# Changes to a nanobody directed at a bacterial DUF4168 protein

Target, a bacterial DUF4168 domain-containing protein: MKKLITLCLFALTLLLSSQNMTAQNTLEINAEANSKTKALRKTVKFEETKMDAVYKAYQSYGIAYKKIRSDLEGNADRLKKIDTFLDSQLGEILTEEQYIIYLKYFRDK

Starting nanobody, numbered sequentially along its chain: QLQLVESGGGLVQAGGSMRLSCAASRNLKGMILGWHRQAPGKQRELVAKILLKEADYADSVKGRFTISRDNTKNTVYLQMNSLKVEDTAVYYCAALDLRTGEIYWGQGTQVTVSS

This is the structural model for those sequences.
Amino acid sequence: MKKLITLCLFALTLLLSSQNMTAQNTLEINAEANSKTKALRKTVKFEETKMDAVYKAYQSYGIAYKKIRSDLEGNADRLKKIDTFLDSQLGEILTEEQYIIYLKYFRDK
Amino acid sequence: QLQLVESGGGLVQAGGSMRLSCAASRNLKGMILGWHRQAPGKQRELVAKILLKEADYADSVKGRFTISRDNTKNTVYLQMNSLKVEDTAVYYCAALDLRTGEIYWGQGTQVTVSS
């Protein structure tokens, strides 16, 4: 009884620690996505109705980037692919004028 | 990647008109689009370019040529009016992708202006 309860508490502690690390990573990704969305809107003046779509594009980027950030040199091709995909998503959301401003002045920030 | 196919070239008498078309294999958003030409024995030269709605022309064709685009058809056009013998050249469609800096070229279409 005591040994089984101790194993269950240990397993629960490991599970809670894993969920806490996952929750912390999600908060960081979402905060960065929100920050990038606001900065992009300030730069290109896209409509408020597009905020959610832009946020989701940056959120998806953050998720993919986290998977490779420990070895960017070893994942250079994947980094290029996720950068390209973000550009494509923003190209679908933004007007052509806004997209050109993004490409010239914002993308490398 | 991006394929460009020109059409509409051929033989025309001086003073005549001709419209070139360039069909793209995908949308042209975020690109500088242009027409270049190469006359026999000469270097390839820019004739016209367009970004968004702003067009620029070589001095030799201003007032005679008009570049335009149709985003719904992924097509760029060159309307050539008041053609001169010196307009005789192979005309190339070009696209500069602002995302990558890559330049894409068509295979060219011959325009021959006879006197």

All structures and outcomes described here were computed, not measured.

## Trial 1

Changing binder Leu28 to Arg and Arg99 to Trp was predicted to weaken recognition greatly. Leu28 in CDR1 had only grazed target Glu96, whereas Arg99 in CDR3 had rested against target Asp87 and Leu103, with a backbone hydrogen bond to target Arg107. The variant could not be placed reliably, so its contacts were unknown.

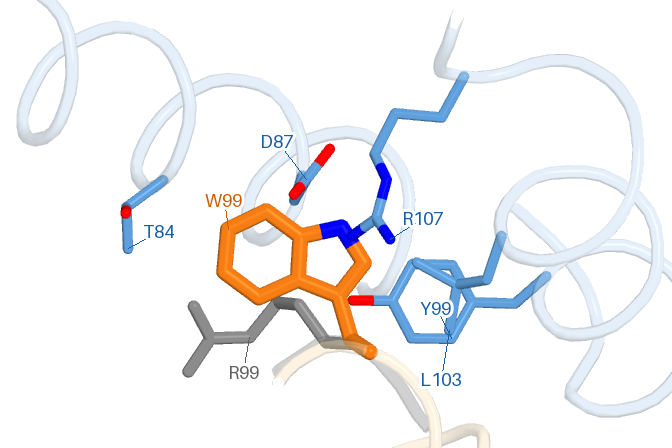
Arg99 to Trp overlaid on the earlier pose, with the old side chain gray, the new one orange and target residues, including Asp87 and Leu103, blue. The close-ups each come from a single predicted structure, whose polar contacts are dashed; the text follows the consensus of the predictions, so the two can differ.

## Trial 2

The binder with Leu52 to Asn and Arg99 to Asn was expected to bind far less tightly than the starting design. Leu52 in CDR2 had lain against target Glu96, Glu97 and Ile100. Polar asparagine may have suited that isoleucine poorly, although no dependable pose showed which change mattered.

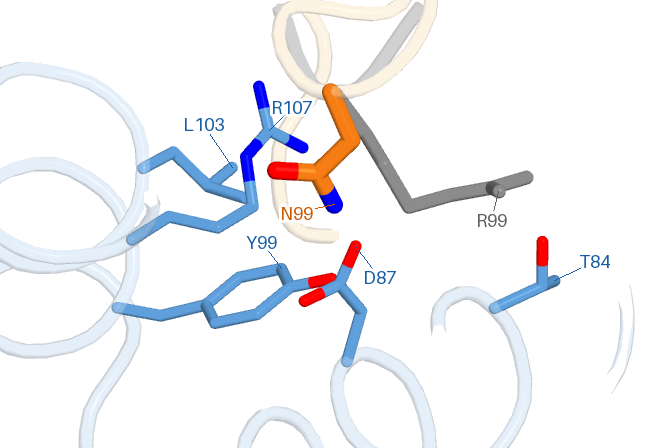
Arg99 to Asn overlaid on the earlier pose, near target Asp87 and Leu103.

## Trial 3

Gly30 to Asn with Leu98 to Glu was predicted to make a much poorer binder. Gly30 in CDR1 had formed a backbone hydrogen bond to target Glu96, and Leu98 in CDR3 had touched target Ile100. The new placement was uncertain, but asparagine could have crowded the backbone contact, and glutamate could have brought charge against a hydrophobic surface.

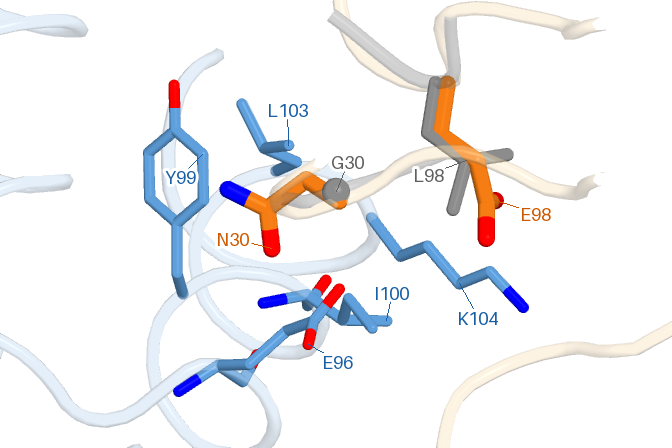
Gly30 to Asn and Leu98 to Glu on the earlier pose, near target Glu96 and Ile100.

## Trial 4

With binder Met31 changed to Phe and Ala55 to Ile, predicted recognition deteriorated. Met31 in CDR1 had scarcely reached target Glu96, and Ala55 in CDR2 had lacked stable contact. These marginal roles did not explain the decline or the unresolved pose.

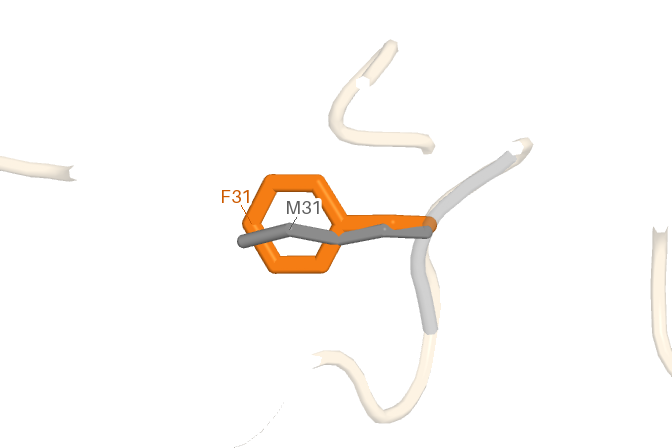
Met31 to Phe, with no target residue close enough to draw.

## Trial 5

The Gly30 to Ala, Leu51 to Tyr variant was computed to bind much less tightly, without a trustworthy pose. Binder Leu51 in CDR2 had made hydrophobic contact with target Ile100. Both changes added bulk, possibly where there was little room.

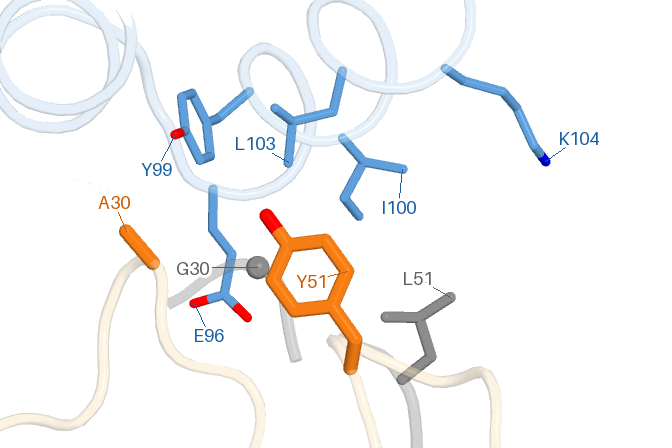
Gly30 to Ala and Leu51 to Tyr, near target Glu96 and Ile100.

## Trial 6

Gly30 to Asn with Leu98 to Phe left a far poorer predicted binder of uncertain placement. Keeping binder position 98 hydrophobic, as would suit target Ile100, was not enough. Asn30, shared with trial 3, was a plausible cause, though the larger ring could also have interfered.

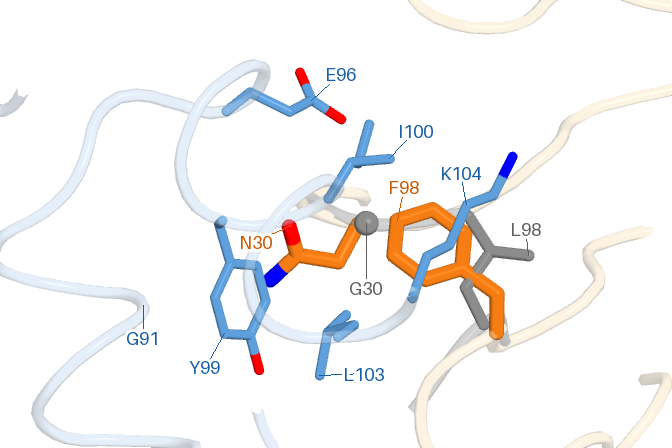
Gly30 to Asn and Leu98 to Phe on the earlier pose, near target Glu96 and Ile100.

## Trial 7

When binder Asn27 was changed to Trp and Lys29 to Tyr in CDR1, modelled recognition declined. Asn27 had merely brushed target Glu92, but Lys29 had hydrogen-bonded to the backbone of target Gly91 and Leu94 and leaned on target Glu96 and Tyr99. Tyrosine probably could not reproduce the bonds of lysine's flexible, charged tip, although no reliable pose emerged.

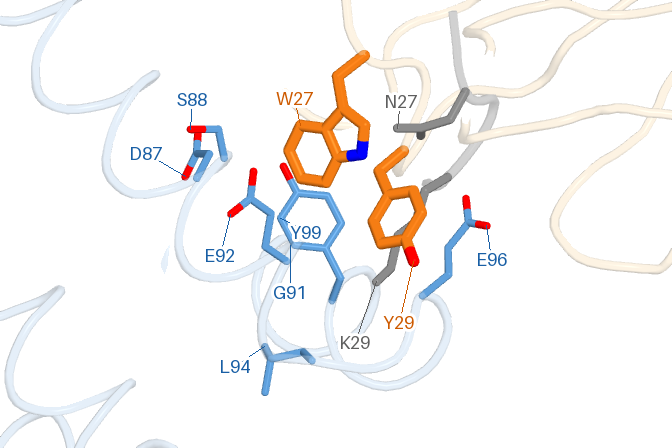
Asn27 to Trp and Lys29 to Tyr, near target Gly91, Glu92 and Leu94.

## Trial 8

The binder carrying Leu52 to Ile and Arg99 to Glu was expected to bind far more weakly. Its contacts were unresolved. Glutamate might have been repelled by target Asp87, while isoleucine's different branching might have disturbed packing against target Glu96, Glu97 and Ile100.

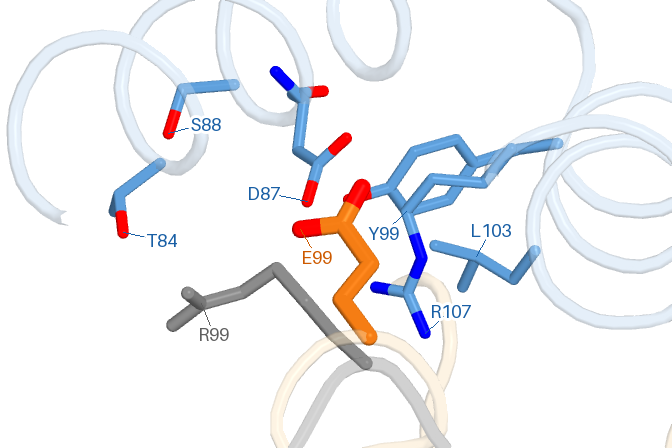
Arg99 to Glu on the earlier pose, near target Asp87 and Arg107.

## Trial 9

Gly30 to Val with Arg99 to Met was predicted to give a much poorer binder, with no settled pose. Valine may have obstructed the backbone's approach to target Glu96, and methionine removed a positive charge near target Asp87.

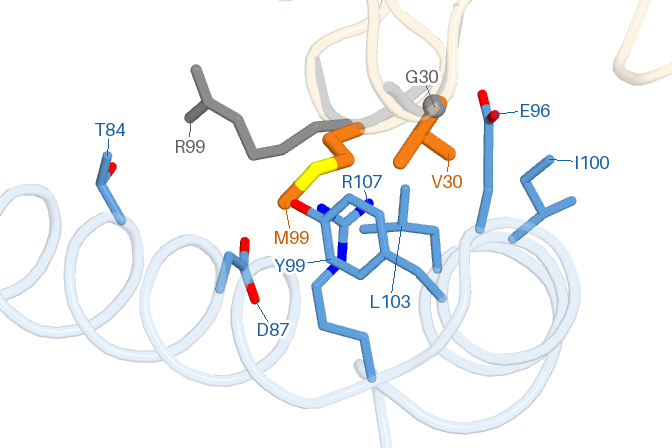
Gly30 to Val and Arg99 to Met on the earlier pose, near target Glu96 and Asp87.

## Trial 10

With binder Arg99 changed to Ser and Ile103 to Thr in CDR3, predicted recognition improved, and both changes were carried forward. Ser99 gained a hydrogen bond to target Asp87, still lay against it, and kept the backbone bond to target Arg107. Its position no longer contacted target Leu103, and binder Leu98 lost contact with target Ile100.

A short hydroxyl side chain plausibly suited the aspartate's carboxylate. Binder position 103 had no persistent contact before or after, but an indirect contribution remained possible.

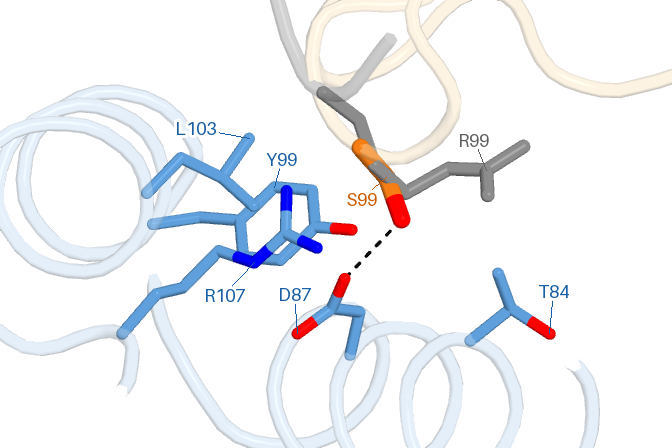
Arg99 to Ser, near target Asp87, Leu103 and Arg107.

## Trial 11

The binder with Lys29 to Asn and Leu52 to His was computed to bind far less tightly than the best design so far. It could not be positioned with confidence. Asparagine may have been too short to reach the backbone of target Gly91 and Leu94, and histidine too polar for target Ile100.

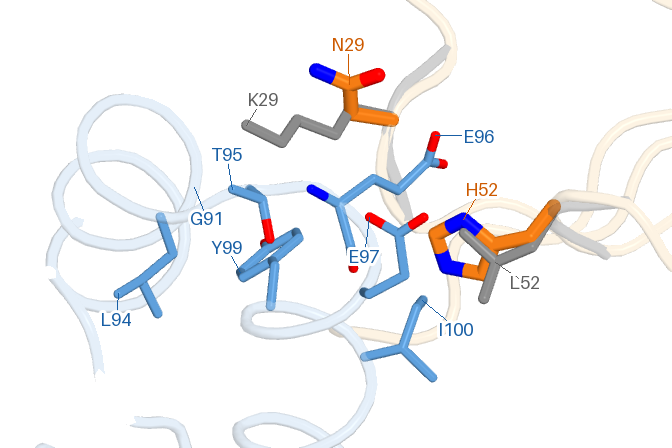
Lys29 to Asn and Leu52 to His on the earlier pose, near target Gly91, Leu94 and Ile100.

## Trial 12

Met31 to Phe with Ser99 to Arg was predicted to leave a much poorer binder. Phe31 lacked methionine's faint contact with target Glu96. Arg99 still touched target Asp87 and kept the backbone bond to target Arg107, but the hydrogen bond to Asp87 disappeared, which may have contributed.

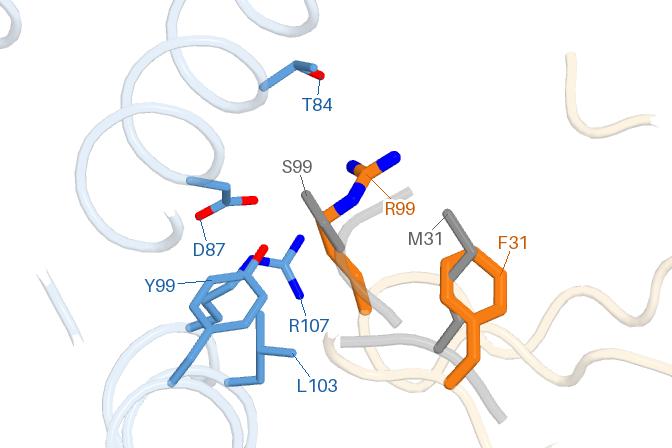
Met31 to Phe and Ser99 to Arg, shown with target Asp87 and Arg107.

## Trial 13

Changing binder Leu28 to Phe and Gly30 to Ser sharply reduced modelled recognition and left the pose undetermined. Leu28 had hardly engaged target Glu96, whereas Gly30 had hydrogen-bonded to it. Even serine may have been too large there, though its effect was not isolated.

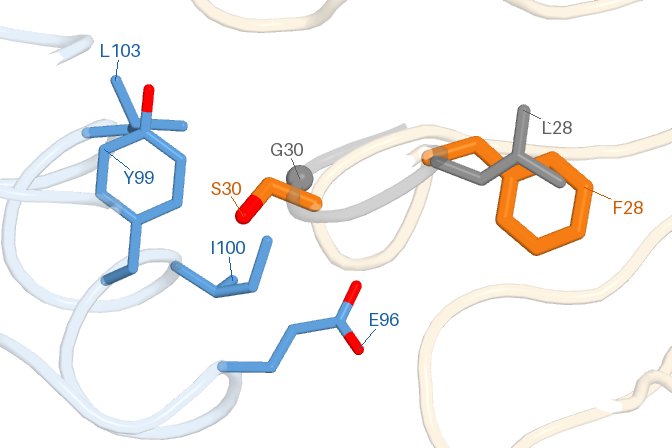
Leu28 to Phe and Gly30 to Ser on the earlier pose, near target Glu96 and Tyr99.

## Trial 14

The Asp56 to Glu, Ser99 to Arg variant was expected to bind less tightly than the best design so far. Binder position 56 in CDR2 had no stable contact in either form. Arg99 regained contact with target Leu103 but lacked the hydrogen bond to target Asp87, suggesting that the added packing was a poor exchange.

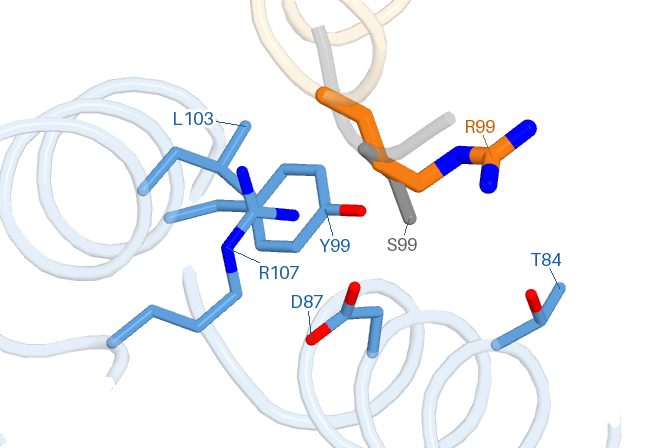
Ser99 to Arg, near target Asp87 and Leu103.

## Trial 15

Glu54 to Asp in CDR2 with Gly101 to Lys in CDR3 was predicted to make a better binder, which became the best design so far. Neither binder position consistently touched the target before or after, so direct contacts did not explain the gain.

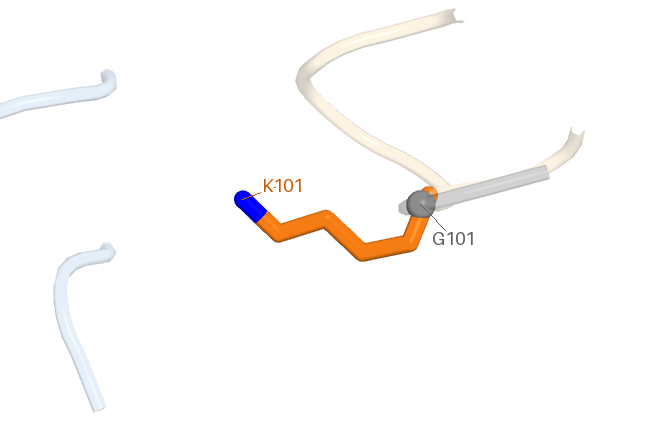
Gly101 to Lys, with no target residue close enough to draw.

## Trial 16

With binder Gly30 changed to Tyr and Leu51 to Met, predicted recognition fell steeply, and no credible pose remained. Methionine preserved the hydrophobic character suited to target Ile100, making a bulky ring beside target Glu96 the likelier, though unproven, cause.

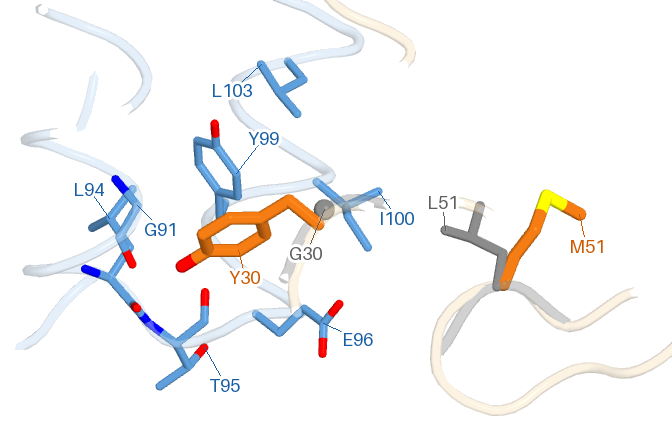
Gly30 to Tyr and Leu51 to Met on the earlier pose, near target Glu96 and Ile100.

## Trial 17

The binder with Gly30 to Gln and Leu51 to Ile was computed to bind far more weakly, again with uncertain placement. The change beside target Ile100 was conservative. Every variant replacing Gly30 had fared badly, suggesting that the bond to target Glu96 needed glycine's small size or backbone flexibility.

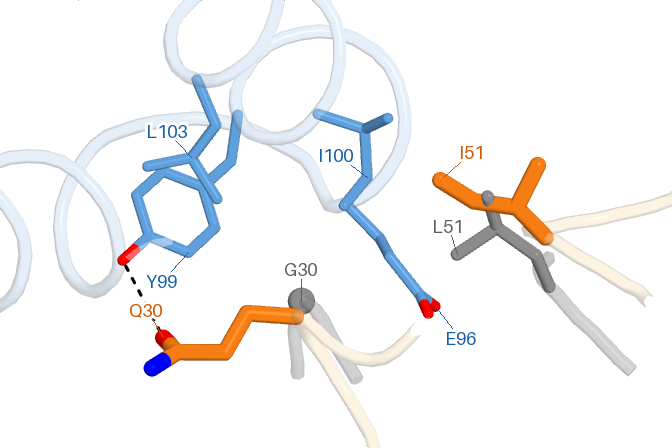
Gly30 to Gln and Leu51 to Ile, near target Glu96 and Ile100.

## Trial 18

Against the best design so far, Ala55 to Thr with Ser99 to Arg gave a much poorer predicted binder. Binder position 55 remained without lasting contact, while Arg99 again traded the hydrogen bond to target Asp87 for contact with target Leu103. Binder Leu98 returned to target Ile100 and binder Thr100 lost its contact with target Thr84, suggesting that CDR3 had shifted.

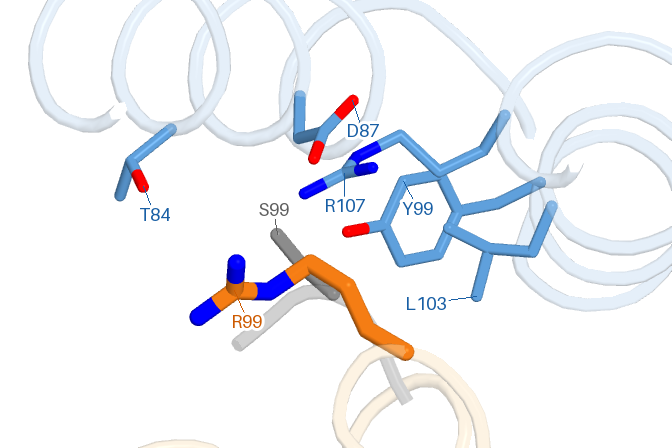
Ser99 to Arg, near target Thr84, Asp87 and Leu103.

## The final design and what the predictions favored

The best design overall came from trial 15 and carried Glu54 to Asp, Arg99 to Ser, Gly101 to Lys and Ile103 to Thr. It was predicted to bind far better than the starting design, with moderate confidence in the modelled interface.

Final nanobody: QLQLVESGGGLVQAGGSMRLSCAASRNLKGMILGWHRQAPGKQRELVAKILLKDADYADSVKGRFTISRDNTKNTVYLQMNSLKVEDTAVYYCAALDLSTKETYWGQGTQVTVSS

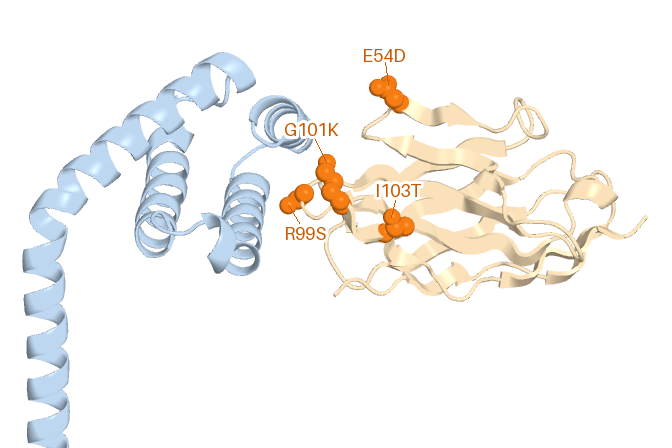
The final complex, with the target pale blue, the binder pale orange and side chains differing from the start as orange spheres.

The predictions favored a binder organized around target Glu96 and Ile100. Target Glu96 took a backbone hydrogen bond from binder Gly30 and a salt bridge from framework Arg69, while the long, positive binder Lys29 reached the backbone of target Gly91 and Leu94. Binder Leu51 and Leu52 supplied aliphatic packing against target Ile100. In CDR3, the small hydrogen-bonding Ser99 suited target Asp87, and Thr100 rested on target Thr84.

The predictions argued against adding a side chain at binder position 30, replacing Lys29, Leu51 or Leu52, or restoring arginine at position 99. Because every trial paired two changes, these preferences for individual positions remained inferences.